# Nanobody substitutions against an Imm33 domain protein

The target is an immunity protein Imm33 domain-containing protein from Microbacteriaceae.

Target sequence: MDGELTVGASLSLIGGAWSWPVHGLRHPPTTHTTGWYLWTGELSDADDFFLPWHLSHVLERLPLLGRVLESPPGSRFVVAPGYEDVWHDPSLSDV

Starting nanobody, numbered sequentially: EVQLAESGGGLVEPGGSLRLSCAASGRGFFLLTMGWGRQAPGKQRELVATIKYSGRTDYVDSVKGRFTISRDNAKNTVYLQMNSLKPEDTAVYYCNALYLDSDSEMPNSWGQGTQVTVSS

A model of the two together, with the target as the first chain:
């Protein structure tokens, strides 16, 4: 069940042609989603910017994210090898 | 490579205030931690304030409550508001940036510095 939960992931991240850092933010989860949205590069408002990915697949590709993805809803992060910044963004409860 | 351009230094009386700015420019970079260091004559350079991408700050004890670091991520700019200045704050102030370049290296760079002098 947990491995079948999804994140929203940008095409840049899924496609493997990306560079650090990886950004994340977490909305409240639903029955099928973790509430996580992950991306690299510039964030876009496009409706198709985020695509669904299973959490288990994300952790296989990006094991560095294992700890930060345990952060509660309302969390944001910016991570790279040797850099980790995780914080609370109260605006995430409205979206 | 990132270029760091400081401004806002000058001469001020004890108890006065100054606001330093530092703008980063270049190609293919992402700023992680920014900061301000200072070097007084005959002393080693010391970091006095840092700020992460999130806005989380850290200060050395000698400036806590008097200096405030902030950043504008959209403008790639960091600021240092210096209040209640004392003669011992006299130094060249240097902008510092830890960043990711287009090759995914993580260099740490310093600007050229701006002089701050606190004297009556």

Every structure and binding outcome here comes from computation, not from experiment.

## Trial 1: R56S and L100W

The binder's R56, in CDR2, hydrogen bonds to the backbone of target V86, while L100, in CDR3, rests against target W20, P21 and A80. Introduced together, R56S and L100W produce a predicted gain in binding, and this variant becomes the parent sequence.

S56 makes no lasting contact. W100 keeps W20 and A80, trades P21 for P81, and hydrogen bonds to target S19. An indole offers both a broad nonpolar face and a hydrogen bond donor, but either substitution could be responsible.

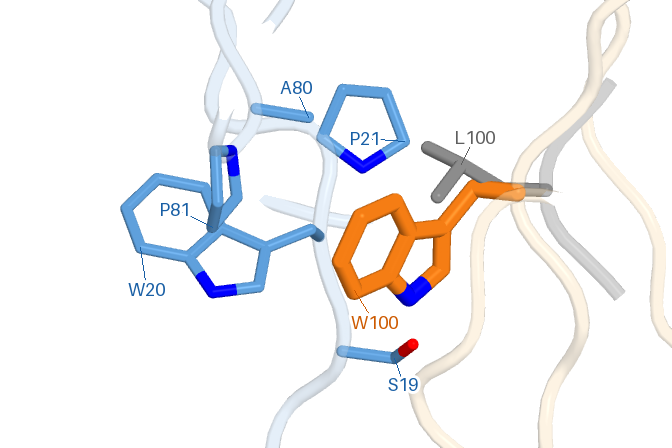
L100W beside target S19, W20, P21, A80 and P81, with the old side chain gray, the new one orange and target residues blue. Throughout, dashed lines are the polar contacts of just the one model drawn; the text goes by what most predictions agree on, which may be fewer bonds.

## Trial 2: Y53V and L98I

Y53, in CDR2, lies against target V78 and W87 and makes backbone hydrogen bonds to Y83 and D85. L98, in CDR3, only grazes target Y83. The predicted result for Y53V with L98I is a neutral change, so the parent stays.

V53 loses W87 but retains V78 and the backbone bonds, and I98 has no persistent contact. The main chain at 53 may matter more than the aromatic ring.

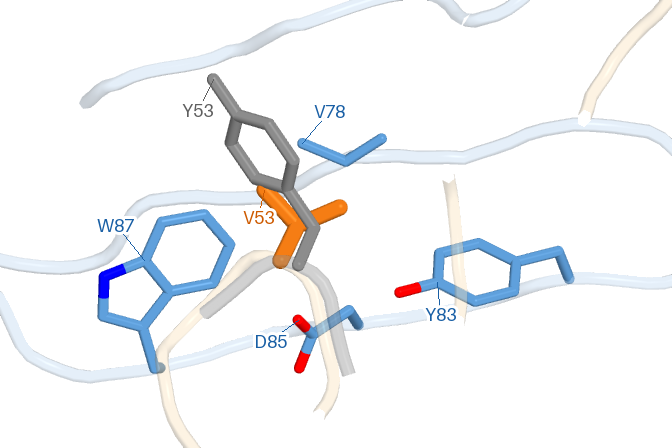
Y53V with target V78, Y83, D85 and W87.

## Trial 3: W100L

This substitution restores leucine in place of the tryptophan that touches target S19, W20, A80 and P81. The variant is predicted to be neither a stronger nor a weaker binder than the parent, which keeps W100.

L100 returns to W20, P21 and A80, without the bond to S19. Either hydrophobic side chain seems adequate, which hints that R56S contributed to the first gain, though the contacts do not show how.

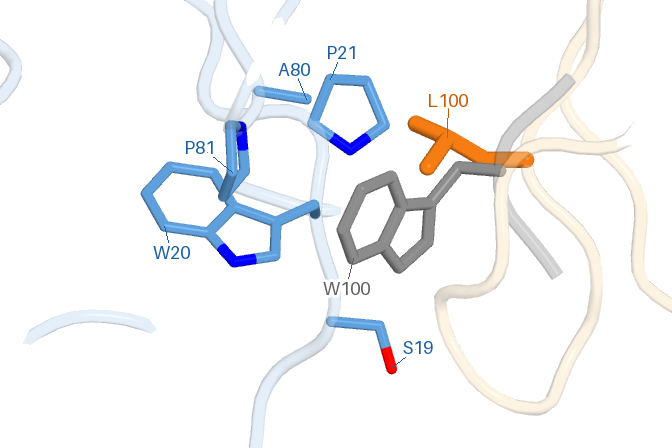
W100L with target S19, W20, P21, A80 and P81.

## Trial 4: T33K and W100L

T33, in CDR1, brushes target Y83, and W100 again gives up its place beside S19, W20, A80 and P81. The binder with T33K and W100L is expected to bind about as tightly as the parent, and neither is kept.

K33 also just brushes Y83, while L100 touches W20 and P21. The binder's L32 recovers a backbone hydrogen bond to target Y83 that the starting design had, with no evident net benefit.

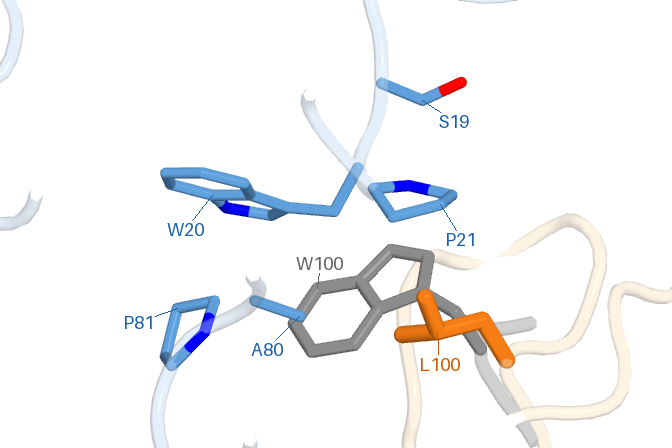
W100L near target S19, W20, P21, A80 and P81.

## Trial 5: S54T and L98F

S54, in CDR2, hydrogen bonds to target D85 through both backbone and side chain, and sits against W87. L98 is at the fringe of target Y83. The predicted affinity with S54T and L98F comes out far behind the parent's, and the pair is dropped.

No reliable bound structure emerges. Threonine retains a hydroxyl, but its extra methyl could crowd a snug site. The bulk of F98 could equally be the problem.

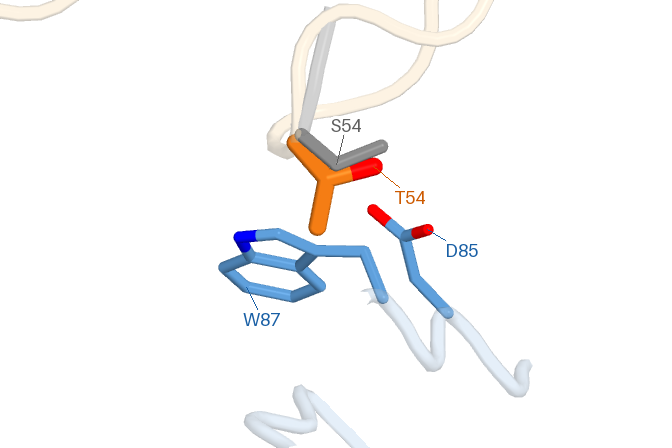
S54T overlaid on the parent's pose, with target D85 and W87.

## Trial 6: T33R

Arginine replaces the threonine that lightly touches target Y83. The predicted binding outlook for T33R is positive, and it joins the parent sequence.

R33 itself still makes only glancing contact with Y83, and neighboring L32 regains its backbone bond to that residue. The effect may be indirect, through the shape of CDR1. However, the same bond appeared in trial 4 without a gain, so the contacts do not fully explain this result.

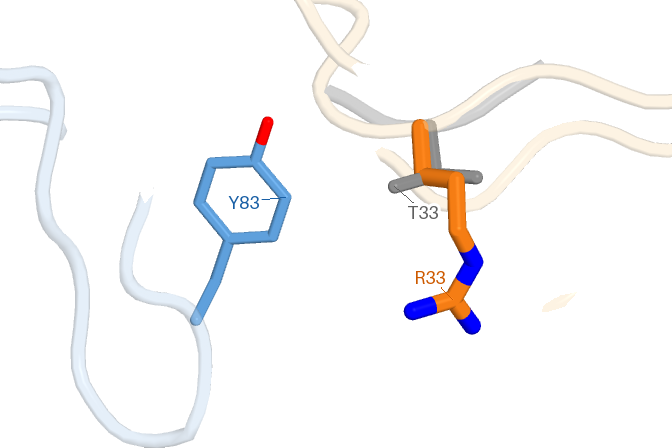
T33R next to target Y83.

## Trial 7: L98V

This substitution shortens the leucine that skims target Y83. Introduced into the parent, L98V produces no net change in predicted binding and is not carried forward.

V98 makes no lasting target contact. As with isoleucine earlier, losing such a marginal touch appears to cost little.

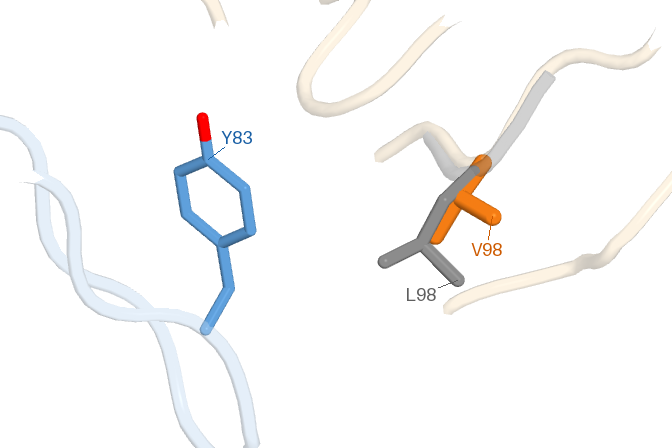
L98V near target Y83.

## Trial 8: L32Y and S54I

L32, in CDR1, nestles against target P21 and Y83, with its backbone bonded to Y83. S54 engages target D85 and W87. In the predictions, L32Y with S54I is a major setback, and the parent stands.

The complex cannot be modelled with confidence. Isoleucine removes the hydroxyl that bonds to D85 and, like threonine, branches close to the backbone, while tyrosine adds bulk at 32. Either could disturb the fit.

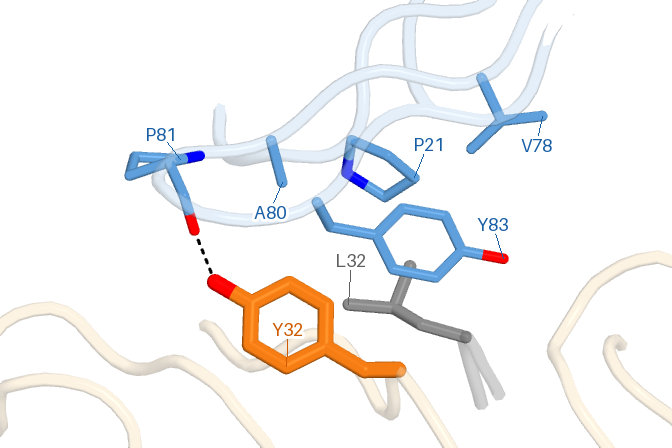
L32Y with target P21, V78, A80, P81 and Y83.

## Trial 9: L32F and Y53P

L32 contacts target P21 and Y83, and Y53 contacts V78 and W87. Both bond to the target through their backbones. The variant with L32F and Y53P is predicted to be a much weaker binder and is discarded.

It has no dependable pose. Proline lacks a backbone NH and restricts the loop, so it could disrupt the bonds to Y83 and D85 that valine preserved. F32 may contribute too.

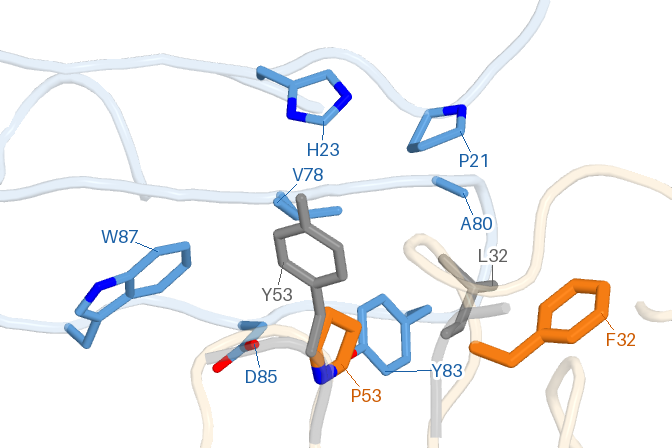
Y53P and L32F overlaid on the parent's pose, with target P21, H23, V78, A80, Y83, D85 and W87.

## Trial 10: R33F and M106W

R33 is at the edge of target Y83, and M106, in CDR3, lies on target G82. The binder with R33F and M106W is expected to bind far less tightly, so the parent is unchanged.

F33 packs against Y83, and W106 covers A80, P81, G82 and Y83 while hydrogen bonding to the P81 backbone. Meanwhile, binder L32 loses P21, and W100 loses S19 and A80. The new rings seem to gain their contacts by displacing their neighbors.

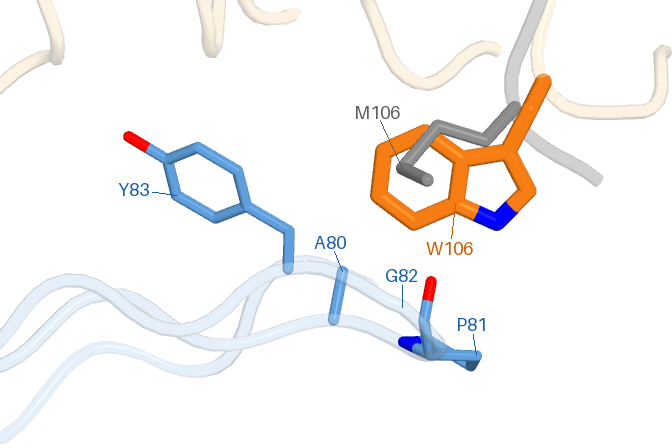
M106W with target A80, P81, G82 and Y83.

## Trial 11: L32P and M106L

L32 supplies packing against target P21 and Y83 and a backbone bond to Y83, while M106 covers target G82. With L32P and M106L, predicted affinity falls far behind, and both are set aside.

No trustworthy pose is found. Proline could distort the CDR1 backbone where it meets Y83, and branched leucine may not lie where flexible methionine does. This trial cannot separate the two.

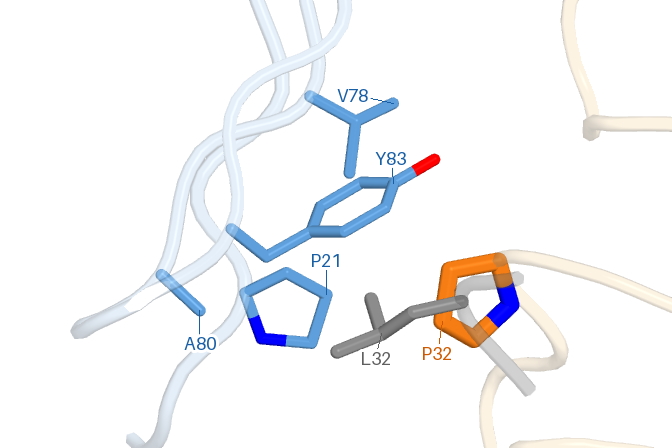
L32P with target P21, V78, A80 and Y83.

## Trial 12: L32Y and K52N

L32 sits on target P21 and Y83. K52, in CDR2, hydrogen bonds to the backbone of target E84 and lies along D85. The predicted outlook for L32Y with K52N is strongly negative, and neither is retained.

Y32 keeps leucine's contacts and adds V78 and A80, but binder W100 loses A80, P81 and its bond to S19, now merely resting against that serine. Tyrosine may be competing with W100 for space. The shorter N52 still touches D85, but loses the E84 bond and removes a positive charge beside these acidic residues.

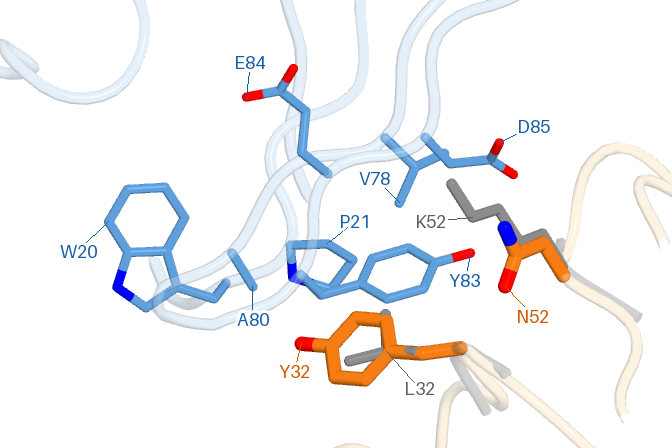
L32Y and K52N with target W20, P21, V78, A80, Y83, E84 and D85.

## Trial 13: S104D and E105Q

Neither S104 nor E105, both in CDR3, holds a steady contact with the target. Together, S104D and E105Q produce a gain in predicted binding, and both enter the parent sequence.

D104 hydrogen bonds to target S19, whose hydroxyl is a natural partner for a carboxylate. Q105 stays out of contact, though it offsets the added negative charge. The new bond is a plausible reason for the gain, but neither substitution is tested alone.

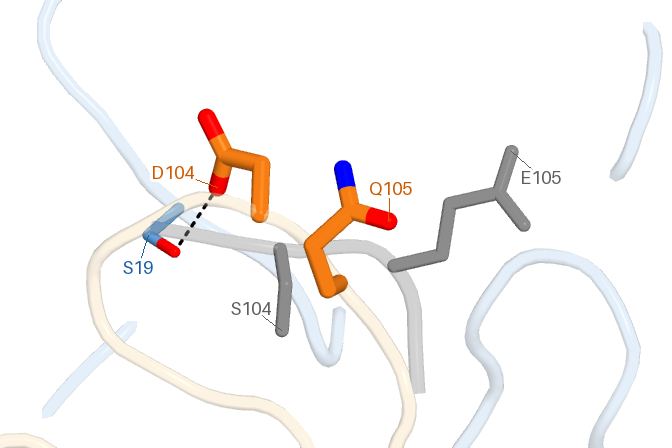
S104D and E105Q with target S19.

## Trial 14: L98V and M106L

L98 grazes target Y83, and M106 rests on target G82. The prediction for L98V with M106L is a large setback, and the parent is kept.

V98 loses its contact while L106 still touches G82, so the contacts alone do not explain the drop. Because L98V was neutral in an earlier parent, suspicion falls on M106L or the combination. Glycine leaves the target backbone exposed, and unbranched methionine may fit it better.

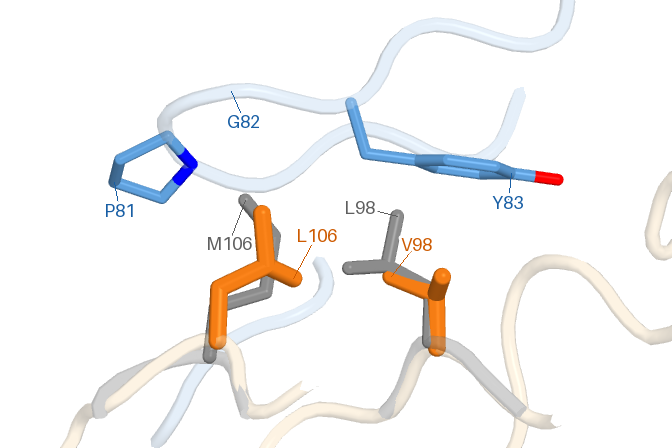
M106L and L98V with target P81, G82 and Y83.

## Trial 15: R33F

Here phenylalanine alone replaces the arginine at the margin of target Y83. This variant is predicted to be the weaker binder, so R33 stays.

F33 packs against Y83, and binder F30 gains target V78, so the added contacts do not account for the loss. Arginine may help through its charge, since the target is acidic overall, although lysine brought no gain in trial 4.

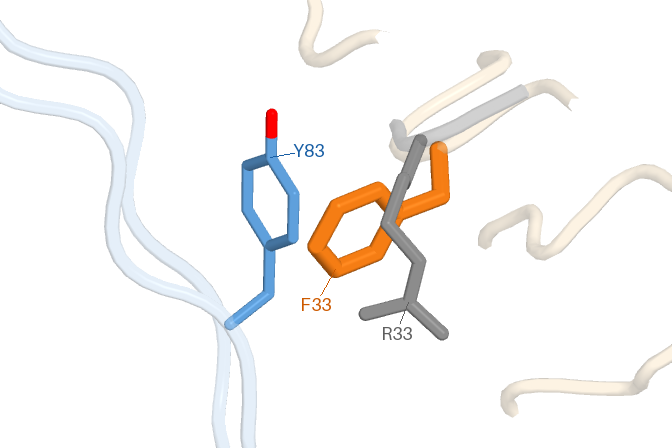
R33F beside target Y83.

## Trial 16: L32R and Y53P

L32 fits against target P21 and Y83, and Y53 spans V78 and W87 while its backbone bonds to Y83 and D85. The binder with L32R and Y53P is expected to bind much less tightly, and the pair is dropped.

Its position on the target cannot be predicted reliably. Arginine brings a charge into a largely nonpolar spot, and proline again threatens the CDR2 backbone bonds. Either might be enough.

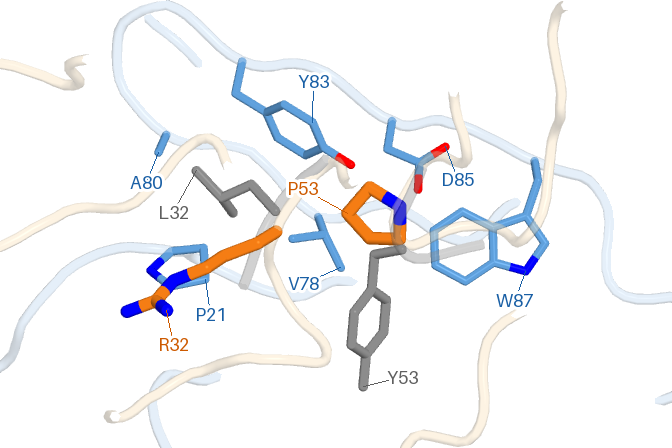
Y53P and L32R overlaid on the parent's pose, with target P21, V78, A80, Y83, D85 and W87.

## What the predictions favor

The best design comes from trial 13 and carries T33R, R56S, L100W, S104D and E105Q. It is predicted to bind far better than the starting nanobody, with a confidently modelled interface.

Final sequence: EVQLAESGGGLVEPGGSLRLSCAASGRGFFLLRMGWGRQAPGKQRELVATIKYSGSTDYVDSVKGRFTISRDNAKNTVYLQMNSLKPEDTAVYYCNALYWDSDDQMPNSWGQGTQVTVSS

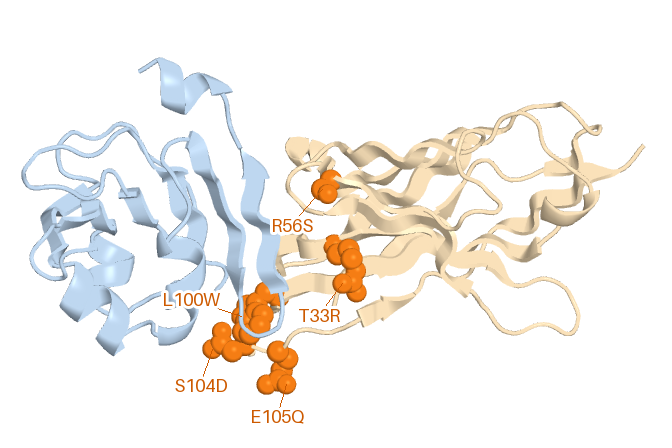
The final complex, with the target pale blue, the binder pale orange and side chains that differ from the start as orange spheres.

The predictions favor a binder that keeps its hydrogen bonds to the target strand running from Y83 to D85. The backbones of binder residues 32, 53 and 54 provide these, helped by lysine at 52 and a small hydroxyl side chain at 54. Position 53 tolerates valine as well as tyrosine.

The nonpolar surface nearby favors F30 on target P21 and H23, L32 on P21 and Y83, and tryptophan or leucine at 100 on W20 and A80. Flexible M106 suits target G82. At the edges, the predictions favor arginine at 33 and, less certainly, serine at 56 and the D104 and Q105 pair, with D104 bonding to target S19.

Phenylalanine at 33 is disfavored. So, on the evidence of paired substitutions only, are proline at 32 or 53, aromatic or charged residues at 32, asparagine at 52, branched residues at 54, phenylalanine at 98, and leucine or tryptophan at 106. Extra bulk is best avoided where it gains contacts by pushing neighboring side chains off the target.